Student: The target is a DUF2187 domain-containing protein from Levilactobacillus: MAEIKIGDYVAAEKFGPLEHDFTGEVTKVYDNSVLVEIREYDPADKTAVGDMNNRAVVRKTAAKVTGHVADEN

The starting antibody Fv, each chain numbered sequentially, is: VH: EVQLVQSGAEVKKPGASVKVSCKASGYSFIAYSLHWVRQAPGQGLEWIGYIWLVSGTPTYARKFQGRVTMTADTSTSTVYMELSSLRSEDTAVYYCARLARGYSDNRSYWGQGTLVTVSS VL: DVQVTQSPSSLSASVGDRVTITCRSSQSIDPDNGQSTLSWYLHKPGKAPQLLIYEISNRASGVPDRFSGSGSGTDFTLTISSLQPEDFATYYCQQSDVDSSTFGQGTKVEIK

Tutor: All structures and binding outcomes here are computed predictions, not measurements.

Student: Would heavy-chain p.Ser33His hurt the binder's grip?

Tutor: Yes, it is predicted to weaken binding. Ser33, in CDR-H1, hydrogen-bonds to target Glu40 through both backbone and side chain. The mutant cannot be placed reliably, perhaps because histidine is too bulky here.

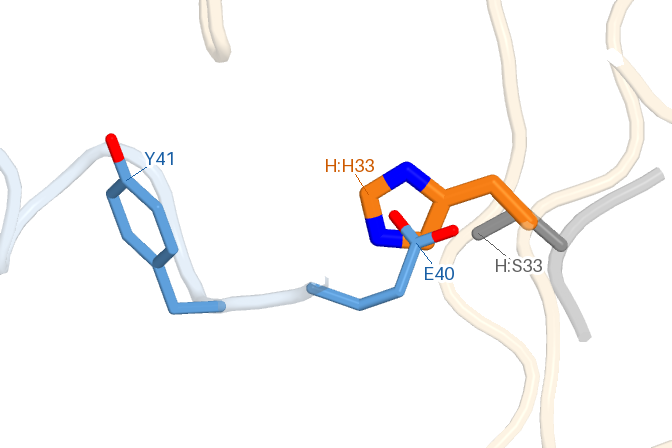
Heavy-chain p.Ser33His, with the old side chain gray, the new one orange, and target Glu40 and Tyr41 blue. Dashes in these pictures mark polar contacts in a single prediction; the text follows the consensus of the predictions, so the two can differ.

Student: Is light-chain p.Asn33Ala with p.Val98Gln favourable?

Tutor: No, it is modelled as unfavourable. Asn33 in CDR-L1 only grazes target Asn54, whereas Val98 in CDR-L3 nestles against target Tyr41, Pro43 and Lys46. Polar glutamine may suit that spot poorly, but the pose is uncertain and neither swap is isolated.

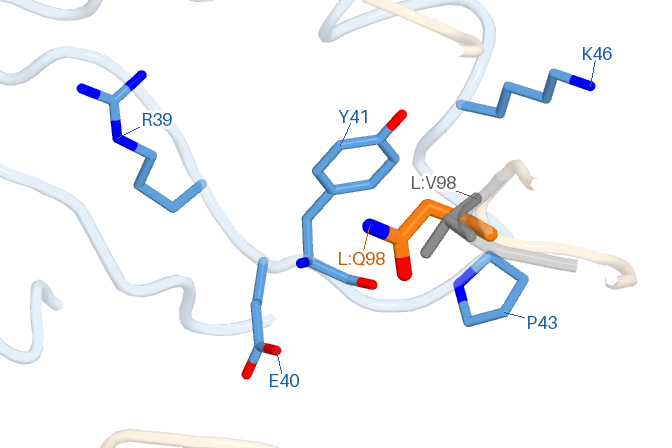
Light-chain p.Val98Gln beside target Tyr41, Pro43 and Lys46.

Student: What happens with heavy-chain p.Arg101Glu plus light-chain p.Val98Ile?

Tutor: Predicted binding decreases. Arg101 in CDR-H3 hydrogen-bonds to target Tyr9 and forms a salt bridge with target Glu40, which glutamate could repel. Isoleucine might also crowd valine's site. Without a dependable pose, both remain inferences.

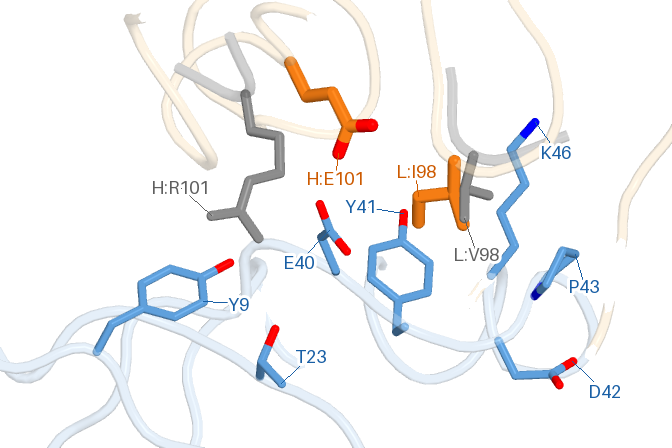
Heavy-chain p.Arg101Glu and light-chain p.Val98Ile overlaid on the earlier pose, with target Tyr9, Glu40, Tyr41 and Lys46.

Student: Up, down or flat after heavy-chain p.Ser33Thr?

Tutor: About flat, in the prediction. Threonine keeps a hydroxyl, preserves the hydrogen bonds to target Glu40 and adds packing against it. The starting design remains the baseline.

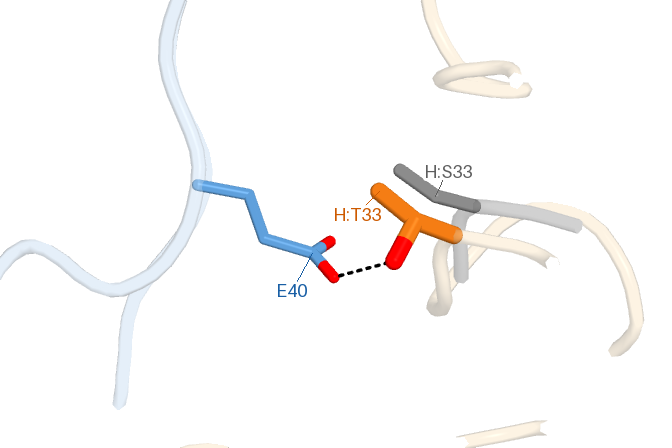
Heavy-chain p.Ser33Thr beside target Glu40.

Student: Is binding lost with heavy-chain p.Ser28Gly and p.Asp105Asn?

Tutor: No, a gain is predicted, and both swaps enter the baseline. In CDR-H1, glycine gives up serine's packing and hydrogen bond with target Thr66. In CDR-H3, Asp105 sits near the similarly negative target Glu72, while neutral asparagine rests against target Tyr9. Relieved repulsion may outweigh the loss, though the swaps' effects cannot be separated.

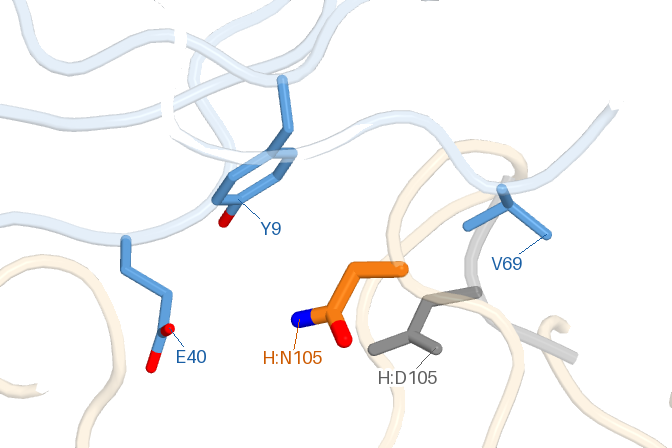
Heavy-chain p.Asp105Asn with target Tyr9, Glu40 and Val69.

Student: Would heavy-chain p.Tyr50Ile loosen the grip?

Tutor: Yes, modelled binding weakens. Tyr50 in CDR-H2 merely brushes target Pro43, yet with isoleucine, which makes no lasting contact, the pose shifts. The ring may help support the binding loops.

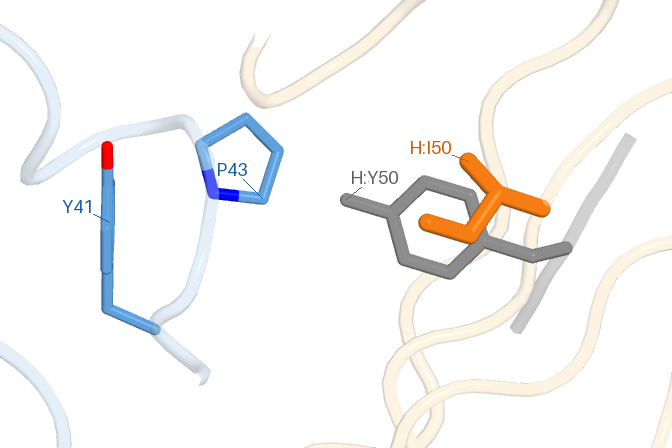
Heavy-chain p.Tyr50Ile with target Tyr41 and Pro43.

Student: Is heavy-chain p.Tyr50Met with p.Tyr103Lys a favourable change?

Tutor: No, the prediction is unfavourable. Tyr103 in CDR-H3 hydrogen-bonds to target Glu25 through its backbone, which lysine could also do in principle. Losing either ring might unsettle the loops, but there is no trustworthy pose to confirm it.

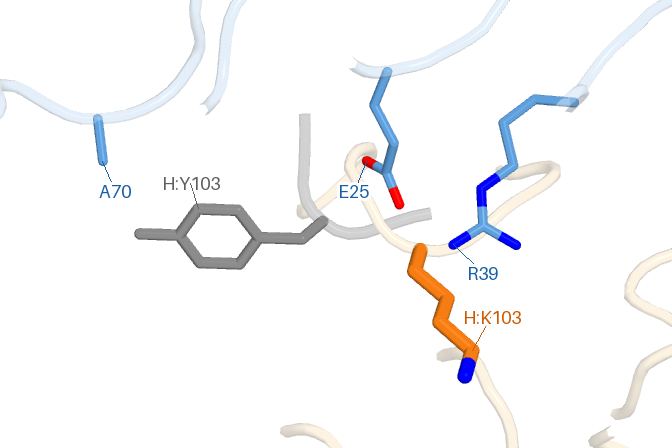
Heavy-chain p.Tyr103Lys overlaid on the earlier pose, with target Glu25, Arg39 and Ala70.

Student: What do heavy-chain p.Tyr32His and p.Val54Leu do to binding?

Tutor: It is expected to increase, and this mutant becomes the baseline. In CDR-H1, histidine keeps tyrosine's packing against target Tyr9 but drops its hydrogen bond to the target Thr66 backbone. In CDR-H2, valine touches target Asp21, whereas the longer leucine reaches target Phe22 and Thr23. That hydrophobic contact plausibly helps, although either swap could be responsible.

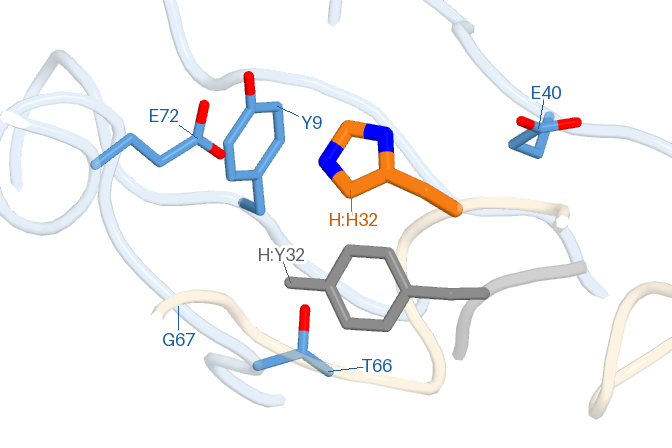
Heavy-chain p.Tyr32His with target Tyr9, Thr66 and Glu72.

Student: Heavy-chain p.Ala31Arg: up, down or flat?

Tutor: Down, as modelled. Ala31 in CDR-H1 fits against target Tyr9 and Thr66, and its backbone hydrogen-bonds to target Thr23. Arginine retains only Thr66, and heavy-chain His32 also loses Tyr9, suggesting little room for a long side chain.

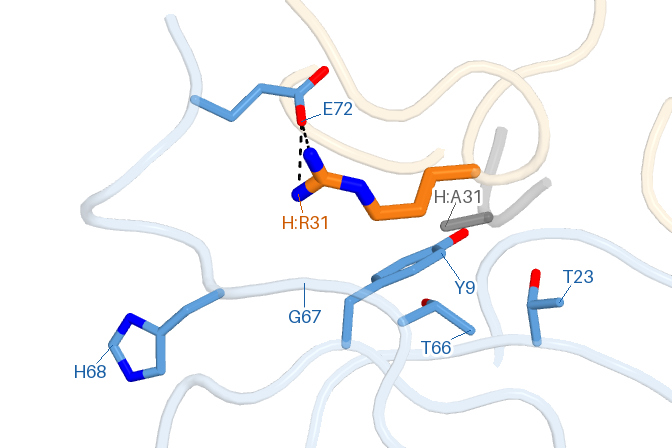
Heavy-chain p.Ala31Arg with target Tyr9, Thr23 and Thr66.

Student: Is binding lost with heavy-chain p.Tyr50Ser?

Tutor: Yes, predicted binding declines. Serine loses tyrosine's glancing contact with target Tyr41 and Pro43. That seems too little to explain the result, again hinting at a structural role for the ring.

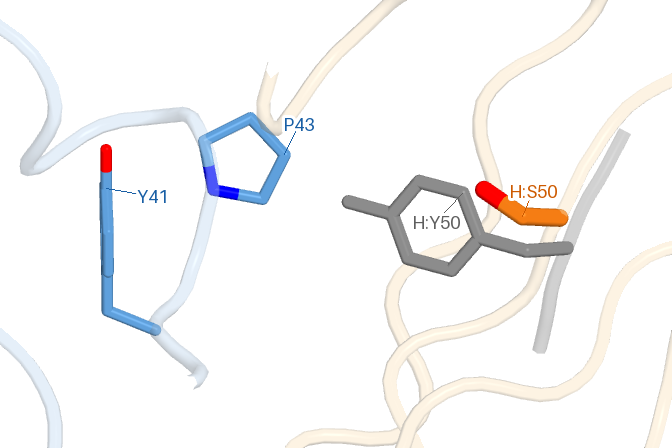
Heavy-chain p.Tyr50Ser with target Tyr41 and Pro43.

Student: Would heavy-chain p.Tyr27His with p.Ser33Val hurt?

Tutor: Yes, computed binding is far weaker. Either residue at CDR-H1 position 27 just skims target Glu72. Val33 touches target Glu40 but lacks serine's hydrogen bonds. Since similarly shaped threonine is tolerated, the missing hydroxyl is a reasonable suspect, though the other swap may contribute.

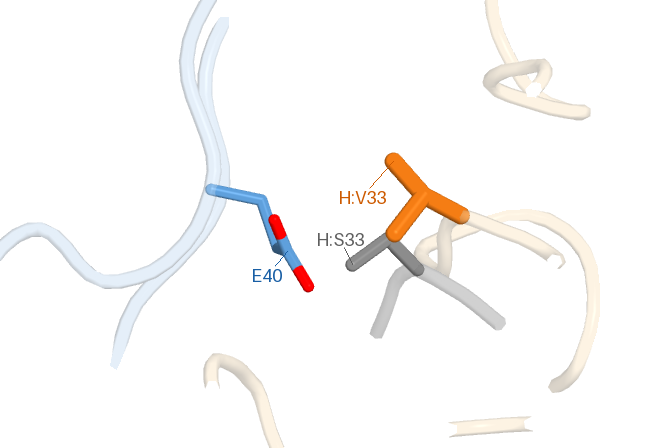
Heavy-chain p.Ser33Val beside target Glu40.

Student: Is heavy-chain p.Ala31Asp plus light-chain p.Asp97Leu favourable?

Tutor: No, it is predicted to be strongly unfavourable. Leucine cannot make the salt bridge from Asp97 in CDR-L3 to target Lys46, and aspartate puts a charge in alanine's place by target Tyr9 and Thr66. Either could hurt, and the mutant's placement is unresolved.

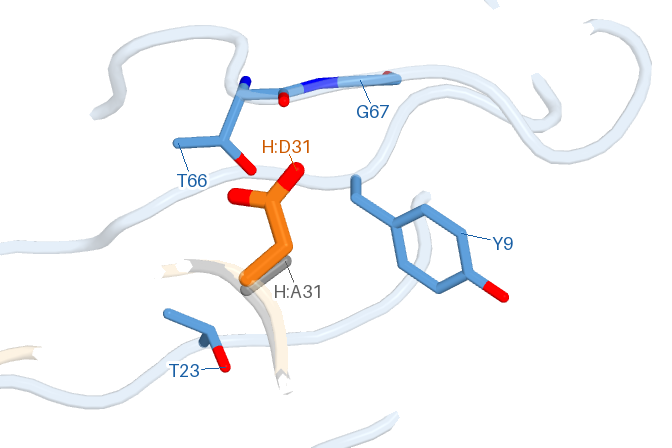
Heavy-chain p.Ala31Asp overlaid on the earlier pose, with target Tyr9, Thr23 and Thr66.

Student: What happens with heavy-chain p.Trp52His and p.Arg98Trp?

Tutor: Modelled binding stays roughly put, so neither swap is kept. In CDR-H2, histidine retains tryptophan's contacts with target Glu40, Tyr41 and Asp42, but not Phe22 or Thr23. In CDR-H3, Trp98 forfeits arginine's salt bridge to target Glu72. New packing elsewhere, including heavy-chain Tyr27 against target Thr66 and Gly67, may compensate.

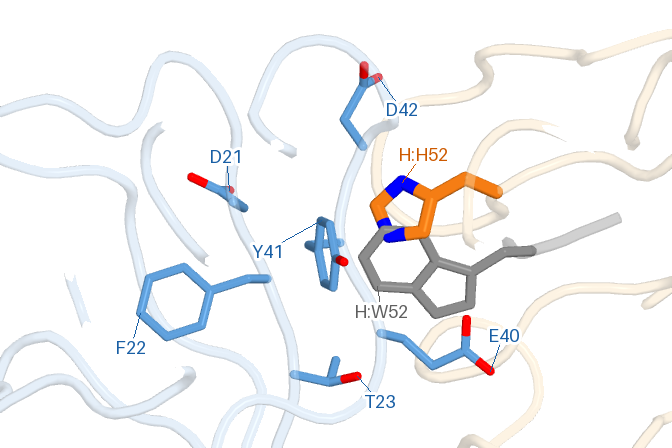
Heavy-chain p.Trp52His with target Phe22, Thr23, Glu40, Tyr41 and Asp42.

Student: Up, down or flat after heavy-chain p.Trp52Phe?

Tutor: Far up, by prediction, and it joins the baseline. Phenylalanine also keeps target Glu40, Tyr41 and Asp42 while leaving Phe22 and Thr23. The contacts alone don't explain the gain; perhaps a smaller, nonpolar ring fits with less strain.

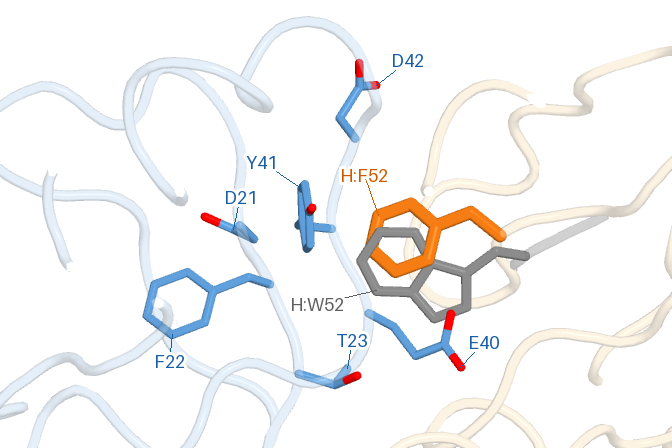
Heavy-chain p.Trp52Phe with target Phe22, Thr23, Glu40, Tyr41 and Asp42.

Student: Is binding lost with light-chain p.Val98Trp?

Tutor: Yes, a steep decline is predicted. Tryptophan lies against target Glu40 and Tyr41 and hydrogen-bonds to the latter's backbone, but abandons valine's contacts with target Pro43 and Lys46. It is probably too large for valine's niche.

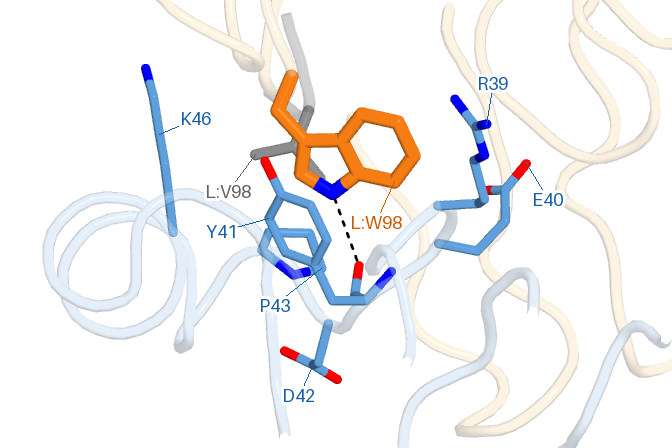
Light-chain p.Val98Trp with target Glu40, Tyr41, Pro43 and Lys46.

Student: Would light-chain p.Asp97Ser weaken the grip?

Tutor: Yes, weaker binding is expected. The salt bridge to target Lys46 dwindles to a faint touch, suggesting that this position needs a negative charge and that polarity alone is insufficient.

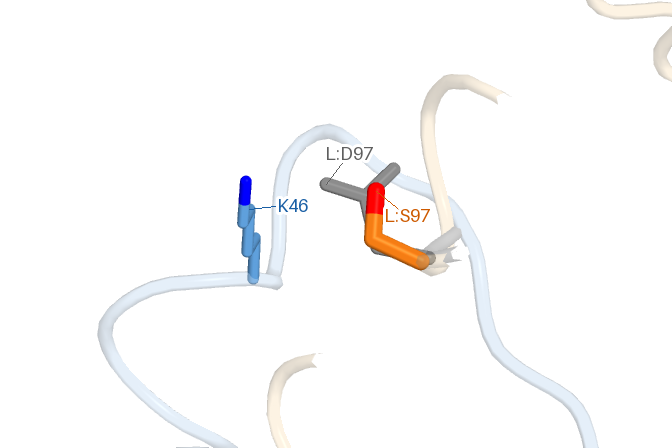
Light-chain p.Asp97Ser beside target Lys46.

Student: Is heavy-chain p.His32Trp with p.Phe52Trp favourable?

Tutor: No, it is modelled as far worse. Trp32 meets target Tyr9 as histidine does, and Trp52 regains target Phe22, but heavy-chain Leu54 loses target Thr23. Undoing the helpful phenylalanine swap likely contributes; the share from Trp32 is unclear.

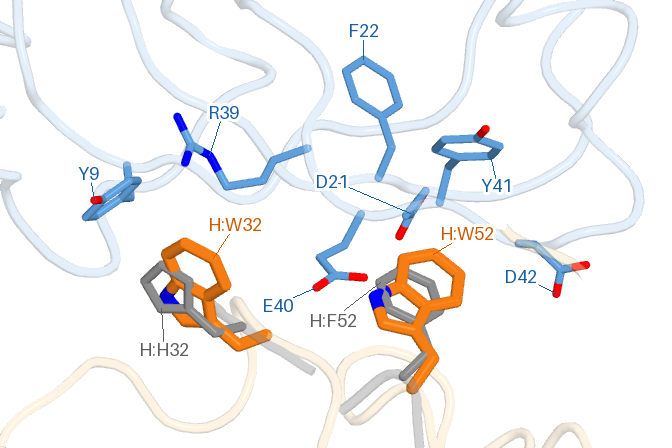
Heavy-chain p.His32Trp and p.Phe52Trp with target Tyr9, Phe22, Glu40 and Tyr41.

Student: Which design is best overall?

Tutor: The one with heavy-chain p.Ser28Gly, p.Tyr32His, p.Trp52Phe, p.Val54Leu and p.Asp105Asn, predicted to bind far better than the start: VH: EVQLVQSGAEVKKPGASVKVSCKASGYGFIAHSLHWVRQAPGQGLEWIGYIFLLSGTPTYARKFQGRVTMTADTSTSTVYMELSSLRSEDTAVYYCARLARGYSNNRSYWGQGTLVTVSS VL: DVQVTQSPSSLSASVGDRVTITCRSSQSIDPDNGQSTLSWYLHKPGKAPQLLIYEISNRASGVPDRFSGSGSGTDFTLTISSLQPEDFATYYCQQSDVDSSTFGQGTKVEIK

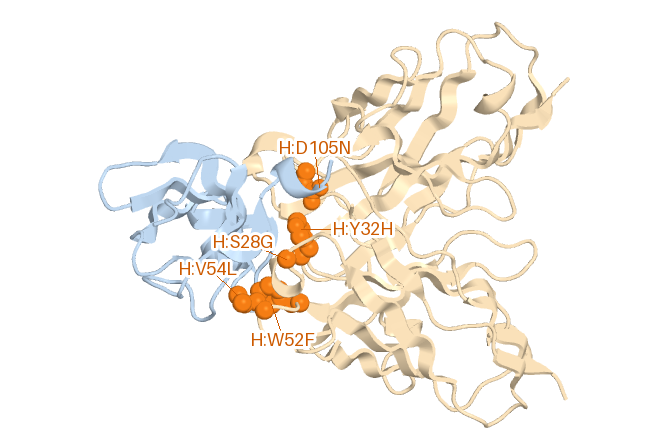
The final complex, with the target pale blue, the binder pale orange and the side chains that differ from the start as orange spheres.

Student: What does this target want from a binder?

Tutor: On the heavy chain, the predictions favour a small hydroxyl side chain at 33 for target Glu40, phenylalanine at 52 against target Glu40 through Asp42, compact alanine at 31 and tyrosine at 50. Heavy-chain His32 by target Tyr9, Leu54 by target Phe22, Arg101 (now against target Arg39) and neutral Asn105 have support only from paired swaps. On the light chain, they favour valine at 98 against target Tyr41 and Pro43, and an acid at 97, which joins Asp99 in pairing with target Lys46.

They argue against bulk at heavy-chain 31 and 33 or light-chain 98, against losing the heavy-chain Tyr50 ring or the light-chain Asp97 charge and, more tentatively, against placing acids near target Glu40 and Glu72.